# A nanobody against an Rrf2 family regulator

A loop tryptophan, flanked in sequence by polar residues, is the landmark of this site on a bacterial Rrf2 family transcriptional regulator. The binder is a nanobody with three binding loops, CDR1 to CDR3. Every structure and outcome here is computed, and nothing has been measured.

Target sequence: MFSQTFEYALRAVVFLAERPNSRWTANQIAEAVQVPAGYLAKVMQILAKKEIVKSQRGLNGGFSLARNPDELTVYEVLTIVDPLPRIRQCPLNIESHKVNLCALHRKLDTSMEMVEQSLRDTKISELFAGEPIFPQA

Starting nanobody: QVQLVESGGGLVQPGGSLRLSCAASGFKFFLYDMNWYRQVPGQGLEWVTSIGNPGNTKYADSVKGRFTVSRDNPKSTVSLQMNSLKPEDTGVYYCMATWGYRGRFKHWGQGTQVTVSS

Here is the predicted structure of the unmutated complex.
């Protein structure tokens, strides 16, 4: 299950990637991508700390994307804000499970890997090739 | 409906000034980059200037230092102050609103004539 934090972070990143010649306050981004303003401000701080976005202070300040959307992946955004749980050790207290995951936990972990691989294969620029995602009116 | 309406064009002597205005409606103005283009007789459309949010400006080399673009987001207007006008500035000036990666979505105004003639 993808978190709300990841969903909102991805919306913000796509919005900024579509508009590379501008800078935006958190409130402007929140309005454009339908996210509560206080929540988006927190998300933008996380993205800025991890250098996915950059901020500029002052009169003409605001946020912009710090990465090339043809190179930035959805996976990178996910791992920065809310990585998927992976099962590295079997949680059962069984000696044979200390070396290898059992079929139950192996299947769960493999399913997560498939999701992660799909996101590694998806560049941010692929997400806005079609019709507009966010309202313009 | 999206509308862009230019005004302020006219006839002016070389060295003179004009101020163009573009009034926008039908869309969330602050989300768009605003642009001025001009159509010079015998040539295609020429990009003149762009202004992003909040006010990031870019100018063609031929107009740098003479033209100043500005925007007023509350009033949904973009303006072009043209000083030290030359005969080669003559043309139809179009306001254009754009957004999206590499400007793939565009809305054009109808244009206003600027004539610089002695």
């Amino acid at each position: 299950m993808f978190s709300q934090t990841f969903e909102y972070a991805l919306r913000a990143v796509v919005f900024l990637a579509e508009r590379p010649n501008s800078r935006w306050t958190a409130n402007q981004i929140a309005e454009a991508v339908q996210v509560p303003a206080g929540y988006l401000a927190k998300v933008m701080q996380i993205l800025a700390k991890k250098e996915i976005v950059k901020s500029q202070r002052g009169l003409n300040g605001g946020f912009s994307l710090a990465r090339n959307p043809d190179e930035l992946t959805v996976y990178e955004v996910l791992t920065i804000v809310d990585p998927l749980p992976r099962i590295r050790q079997c949680p059962l207290n069984i000696e044979s499970h200390k070396v290898n995951l059992c079929a139950l936990h192996r299947k769960l972990d493999t399913s997560m890997e498939m999701v992660e691989q799909s996101l590694r294969d998806t560049k941010i620029s692929e997400l806005f090739a079609g019709e507009p995602i966010f309202p313009q009116a | 409906q999206v509308q862009l309406v230019e005004s302020g064009g006219g006839l002016v002597q070389p060295g003179g000034s004009l101020r163009l205005s573009c009034a926008a409606s039908g869309f969330k103005f602050f989300l768009y980059d605003m642009n001025w283009y001009r159509q010079v007789p015998g040539q295609g459309l020429e990009w003149v200037t762009s202004i992003g949010n909040p006010g990031n400006t870019k100018y063609a080399d031929s107009v740098k230092g003479r033209f100043t673009v500005s925007r007023d987001n509350p009033k949904s207007t973009v303006s072009l102050q043209m000083n030290s006008l030359k005969p080669e500035d003559t043309g139809v000036y179009y306001c254009m609103a754009t957004w999206g990666y590499r400007g793939r979505f565009k809305h054009w105004g109808q244009g206003t004539q600027v004539t610089v003639s002695s």

Numbering runs sequentially along each chain, without an antibody scheme. Each round mutates the current lead, the best nanobody so far.

## The loop around the target's Asn21

Round 1 changes glycine 55 to aspartate, lysine 58 to tyrosine and threonine 98 to serine. Only Lys58 has a steady contact, a hydrogen bond to the target's Asn21. The variant is predicted to bind more strongly and becomes the current lead. Tyr58 rests against Asn21, Ser98 makes no steady contact, and Asp55 forms a salt bridge with target Arg23. That charge pairing plausibly helps, though its effect is not isolated.

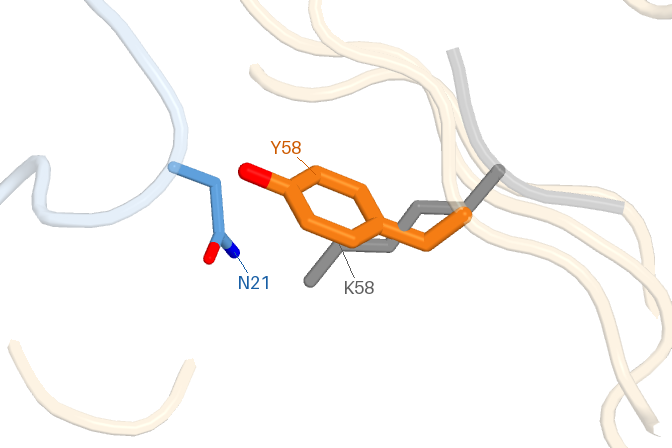
Lysine 58 to tyrosine beside target Asn21, with the old side chain gray, the new one orange and target residues blue. Throughout, dashed lines are the polar contacts of just the one model drawn; the text goes by what most predictions agree on, which may be fewer bonds.

Round 2 changes glycine 26 to phenylalanine, outside the contact surface, and tyrosine 58 to phenylalanine, against target Asn21. With both in place, the binder roughly matches the current lead in predicted binding, and the lead stays. Phe26 finds no partner and Phe58 keeps the packing, suggesting that the tyrosine hydroxyl is dispensable.

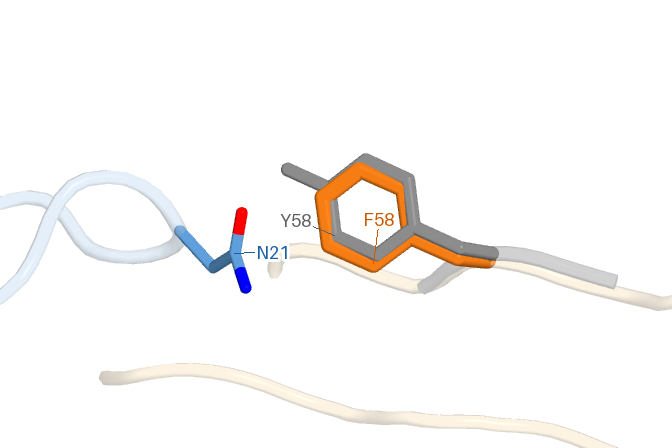
Tyrosine 58 to phenylalanine beside target Asn21.

## The target's tail and the Trp24 patch

Round 3 changes phenylalanine 27 to aspartate and phenylalanine 105 to leucine. Phe27 has no steady target contact, while Phe105 lies against target Pro132. The pair makes predicted binding much weaker. Leu105 still reaches Pro132, but the binder's Leu31 loses its backbone hydrogen bond to target Arg19. Perhaps Phe27 supports the shape of CDR1.

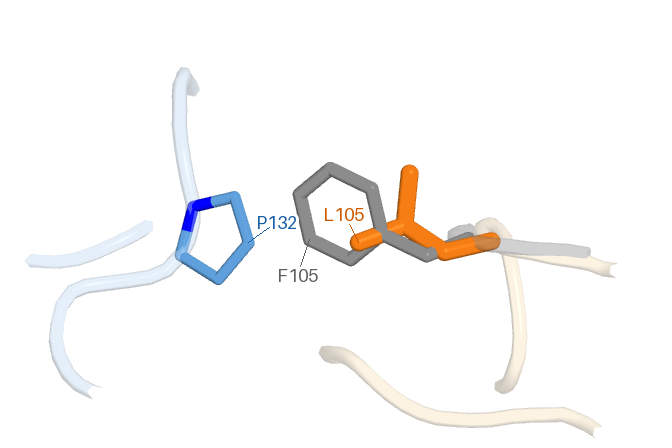
Phenylalanine 105 to leucine beside target Pro132.

Round 4 changes leucine 31 to tyrosine, proline 54 to tyrosine and arginine 104 to tyrosine. On the target, Leu31 contacts Phe15, Arg19 and Trp24, Pro54 touches Arg23, and Arg104 hydrogen-bonds to the backbone of Phe128 and Gly130. I'd call this a heavy loser for predicted binding. No reliable complex emerges, so no single ring can be blamed.

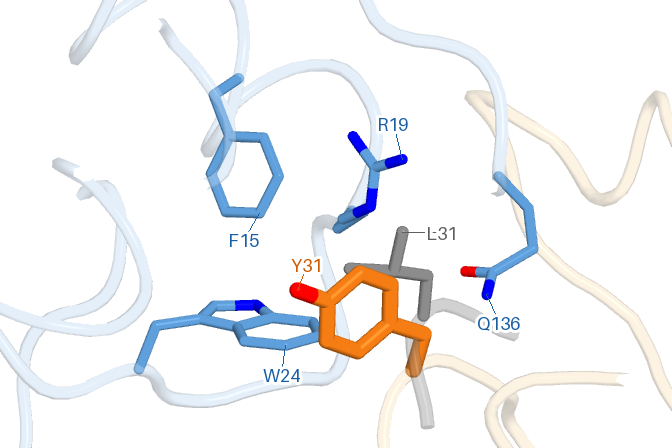
Leucine 31 to tyrosine near target Phe15, Arg19 and Trp24.

Round 5 changes proline 54 to threonine, beside target Arg23, and tryptophan 99 to arginine, against target Glu18, Arg19, Pro132 and Gln136. The prediction marks this pair as strongly affinity-reducing. The binder's placement becomes uncertain, possibly through lost proline rigidity or a positive charge near Arg19.

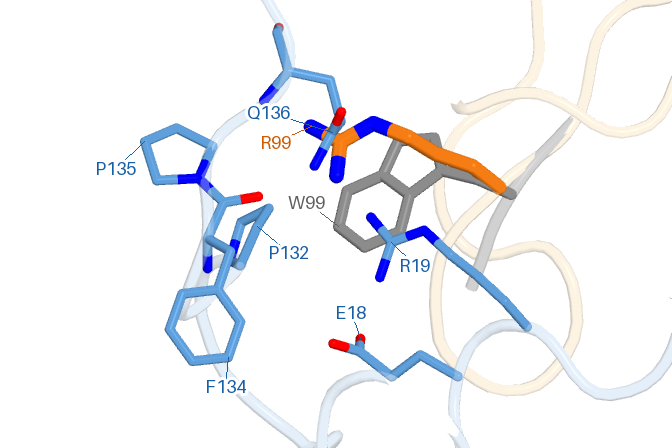
Tryptophan 99 to arginine, overlaid on the earlier pose, near target Glu18, Arg19 and Gln136.

Round 6 changes tyrosine 32 to asparagine, tyrosine 101 to lysine and phenylalanine 105 to isoleucine. On the target, Tyr32 touches Gln136, Phe105 touches Pro132, and Tyr101 hydrogen-bonds to Asp70 while leaning on Pro69 and Phe128. As a result of these mutations, predicted affinity decreases. Asn32 hydrogen-bonds to Gln136, but Lys101 only grazes the target and Ile105 loses Pro132. Lost aromatic packing is a likely cost.

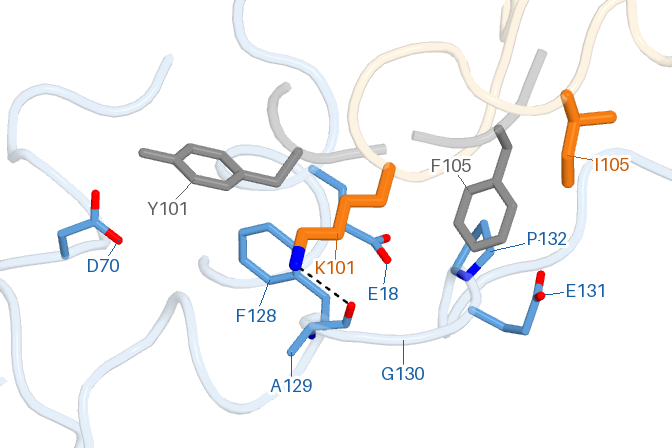
Tyrosine 101 to lysine and phenylalanine 105 to isoleucine near target Asp70, Phe128 and Pro132.

Round 7 changes phenylalanine 30 to threonine, against target Trp24, and tryptophan 99 to valine, amid target Glu18, Arg19, Pro132 and Gln136. This variant is expected to bind more strongly than the current lead and replaces it. Thr30 still meets Trp24, while Val99 keeps only Arg19. The binder's Tyr101 and Arg104 exchange some partners, but the contacts do not readily explain the gain.

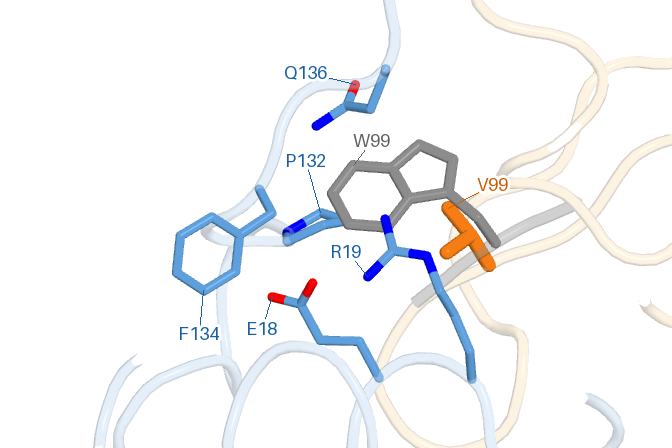
Tryptophan 99 to valine near target Glu18, Arg19 and Pro132.

Round 8 changes leucine 31 to tryptophan, tyrosine 32 to leucine and valine 99 back to tryptophan. On the target, Leu31 contacts Phe15, Arg19 and Trp24, Tyr32 touches Gln136, and Val99 touches Arg19. With these in place, the binder is predicted to outperform the current lead, and all three carry forward. Trp31 covers leucine's partners plus target Ala32 and Phe134, while Leu32 and Trp99 meet Gln136. The broad indole at 31 probably fills this largely hydrophobic patch better, although it is not tested alone.

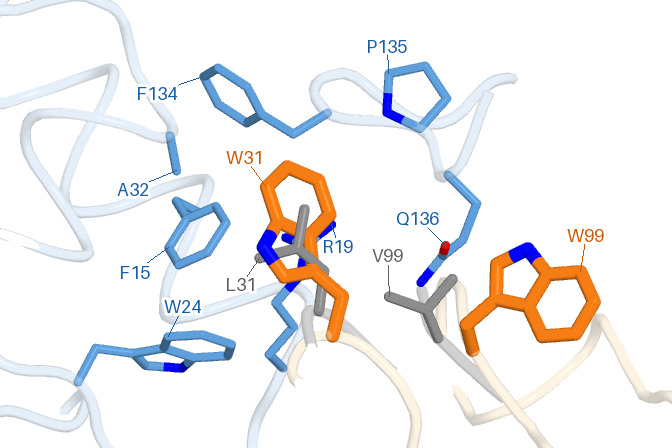
Leucine 31 to tryptophan and valine 99 to tryptophan near target Phe15, Trp24, Phe134 and Gln136.

## The CDR2 backbone pairing and the target's Asp70

Round 9 changes lysine 28 to asparagine, glycine 52 to threonine and proline 54 to tyrosine. Lys28 contacts target Gln136, Gly52 brushes target Asn21 and Ser22, and Pro54 rests on target Arg23. The combination makes predicted binding far weaker. No dependable pose remains, perhaps because larger residues at 52 and 54 distort CDR2.

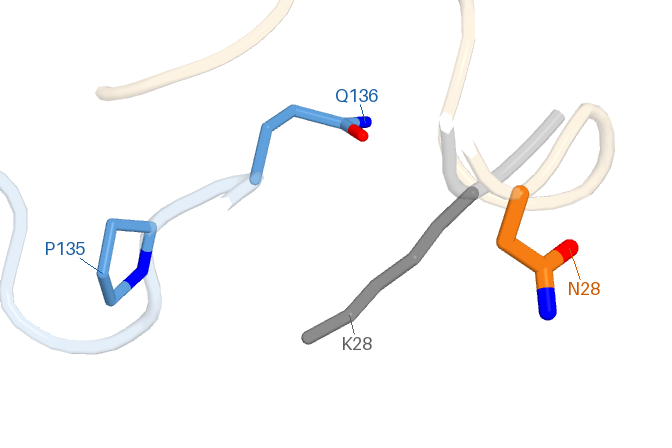
Lysine 28 to asparagine, overlaid on the earlier pose, near target Pro135 and Gln136.

Round 10 changes tyrosine 58 to phenylalanine, against target Asn21, and tyrosine 101 to arginine. Tyr101 hydrogen-bonds to target Asp70 and lies across target Ser125, Phe128 and Ala129. I'd call the pair a loser for predicted binding. Arg101 forms a salt bridge with Asp70 and keeps Phe128 but loses the other two. Since Phe58 retains its contact and seemed tolerated in round 2, arginine is the likelier cause: a salt bridge need not repay lost ring packing.

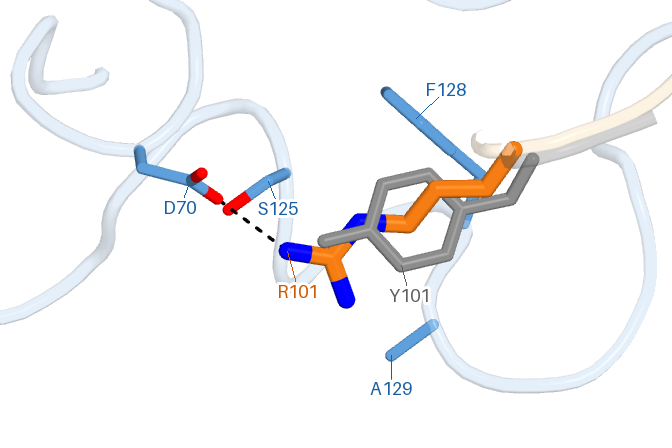
Tyrosine 101 to arginine near target Asp70, Ser125, Phe128 and Ala129.

Round 11 changes asparagine 53 to threonine and tyrosine 58 to leucine. Asn53 hydrogen-bonds with target Ser22 and the Arg23 backbone and touches Trp24, while Tyr58 meets target Asn21. The computed verdict is strongly affinity-reducing. The binder has no well-defined placement. Threonine, shorter and branched, may be unable to maintain asparagine's hydrogen bonds.

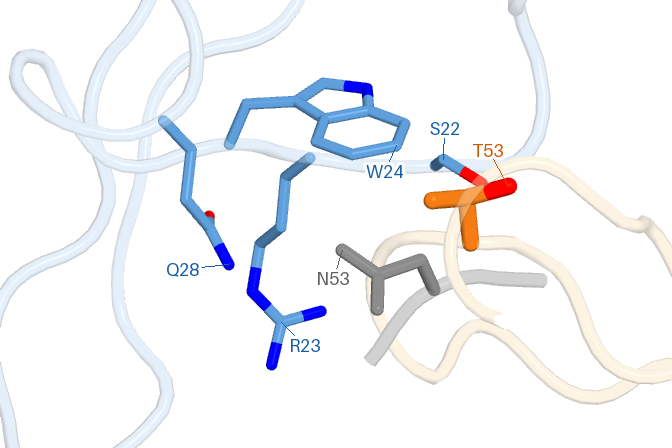
Asparagine 53 to threonine, overlaid on the earlier pose, near target Ser22, Arg23 and Trp24.

Round 12 changes aspartate 33 to alanine, glycine 52 to threonine and asparagine 53 to arginine. All three face the target's Asn21 to Trp24 loop, with Asp33 hydrogen-bonding to Asn21. As a result, predicted affinity falls sharply. The pose is again unresolved, consistent with this loop needing closely fitted polar partners.

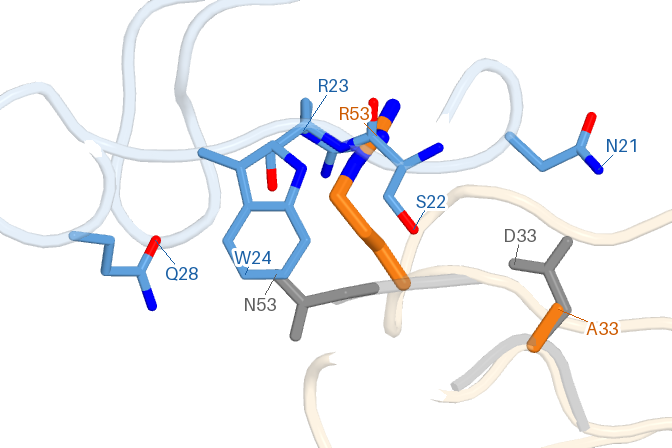
Asparagine 53 to arginine and aspartate 33 to alanine, overlaid on the earlier pose, near target Asn21 to Trp24.

## The CDR1 and CDR3 surfaces

Round 13 changes lysine 28 to glutamine, aspartate 33 to serine and glycine 100 to tyrosine. The old residues contact target Gln136, Asn21 and, faintly, Glu18, respectively. The variant is expected to bind much more weakly than the current lead. Tyr100 gains packing against target Glu18, Phe128, Glu131 and Pro132, yet the binder's Gln28 only skims Gln136 and Ser33 loses Asn21. The lost hydrogen bonds may outweigh the added surface.

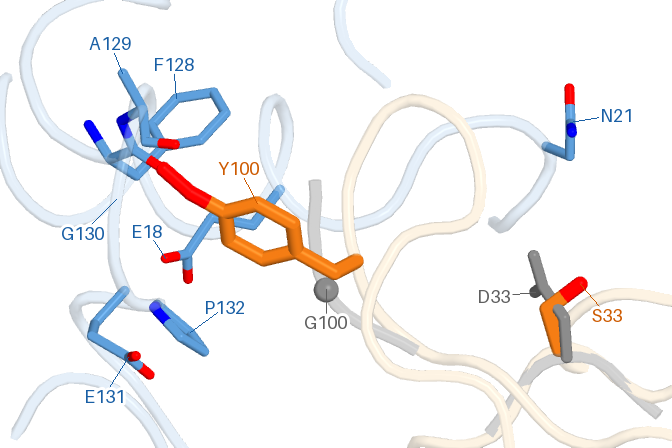
Glycine 100 to tyrosine and aspartate 33 to serine near target Glu18, Asn21 and Phe128.

Round 14 changes phenylalanine 27 to tryptophan, aspartate 33 to threonine and phenylalanine 105 to arginine. Their target partners are Gln136, Asn21 and Pro132, respectively. With these in place, the binder is predicted to underperform the current lead. Trp27 keeps Gln136, Thr33 loses the hydrogen bond, and Arg105 trades Pro132 for a salt bridge with target Glu131. Either loss could be responsible.

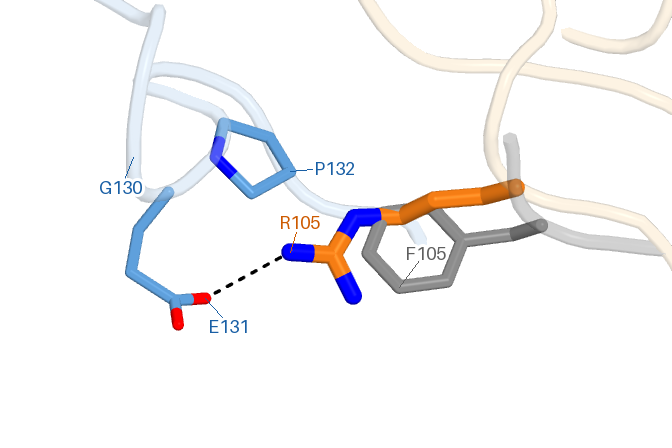
Phenylalanine 105 to arginine near target Glu131 and Pro132.

Round 15 changes tryptophan 31 to tyrosine, in the target's Trp24 patch, and asparagine 56 to glycine, where the old residue hydrogen-bonds to target Asn21 and Arg23. The pair makes modelled binding far weaker. On the target, Tyr31 keeps Trp24 and Ala32 but exchanges Phe15, Arg19 and Phe134 for Pro135 and Ala137. Gly56 makes neither hydrogen bond, so both mutations plausibly cost something.

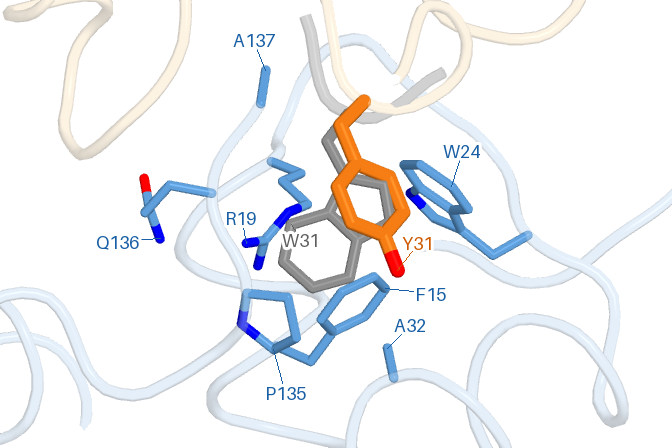
Tryptophan 31 to tyrosine near target Phe15, Arg19, Trp24 and Ala32.

Round 16 changes leucine 32 to phenylalanine, against target Gln136, and glycine 100 to leucine, just within reach of target Glu18. I'd call this a loser for predicted binding by a wide margin. Phe32 keeps Gln136 and Leu100 nestles against target Glu18, Phe128 and Pro132, so the contacts offer little explanation. Together with round 13, this suggests that CDR3 may need glycine's small size or backbone freedom.

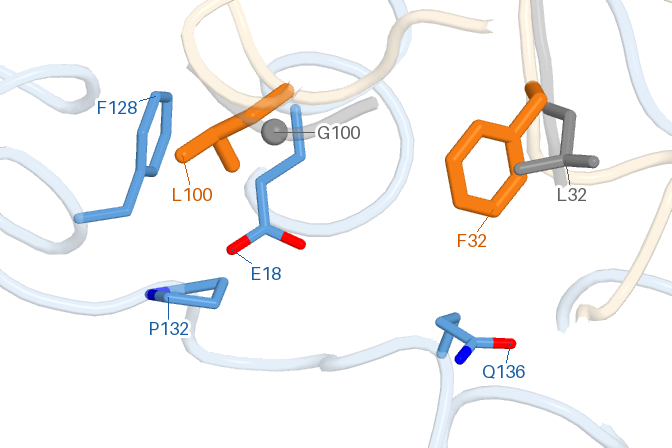
Glycine 100 to leucine and leucine 32 to phenylalanine near target Glu18, Phe128, Pro132 and Gln136.

## The whole interface

The best design comes from round 8 and is predicted to bind far better than the start, with a confidently modelled interface. It carries Thr30, Trp31, Leu32, Asp55, Tyr58 and Ser98, with the original Trp99 restored.

Final nanobody: QVQLVESGGGLVQPGGSLRLSCAASGFKFTWLDMNWYRQVPGQGLEWVTSIGNPDNTYYADSVKGRFTVSRDNPKSTVSLQMNSLKPEDTGVYYCMASWGYRGRFKHWGQGTQVTVSS

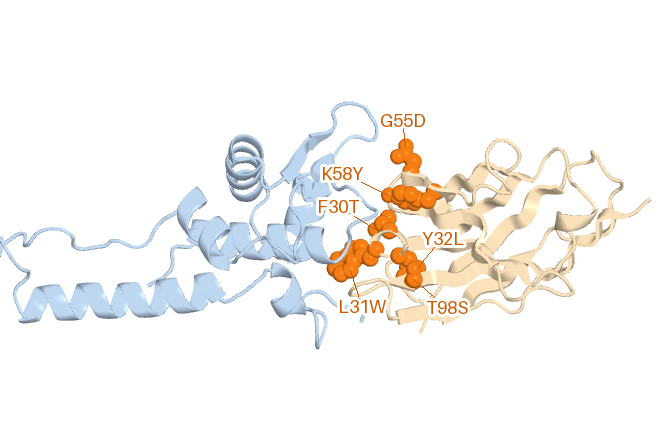
The final complex, with the target pale blue, the binder pale orange and side chains that differ from the start as orange spheres.

The predictions favor a binder that covers three regions, although grouped mutations leave individual contributions uncertain. The target's Phe15, Trp24 and Phe134 patch suits tryptophan at binder position 31. Its Asn21 to Arg23 loop suits hydrogen bonds from the binder's Asp33, Asn53 and Asn56, an acid at 55 and an aromatic ring at 58. Its Asp70 and Phe128 to Pro132 stretch suit the binder's Tyr101 and Phe105 rings, alongside Arg102 and Arg104. Position 99 appears more forgiving, with both valine and tryptophan occurring in improved designs.

The predictions argue against enlarging the binder's Gly52 or Gly100, replacing Pro54, putting tyrosine at 31, removing the polar contacts to the target loop, or trading packed rings for charged side chains, even when a salt bridge appears.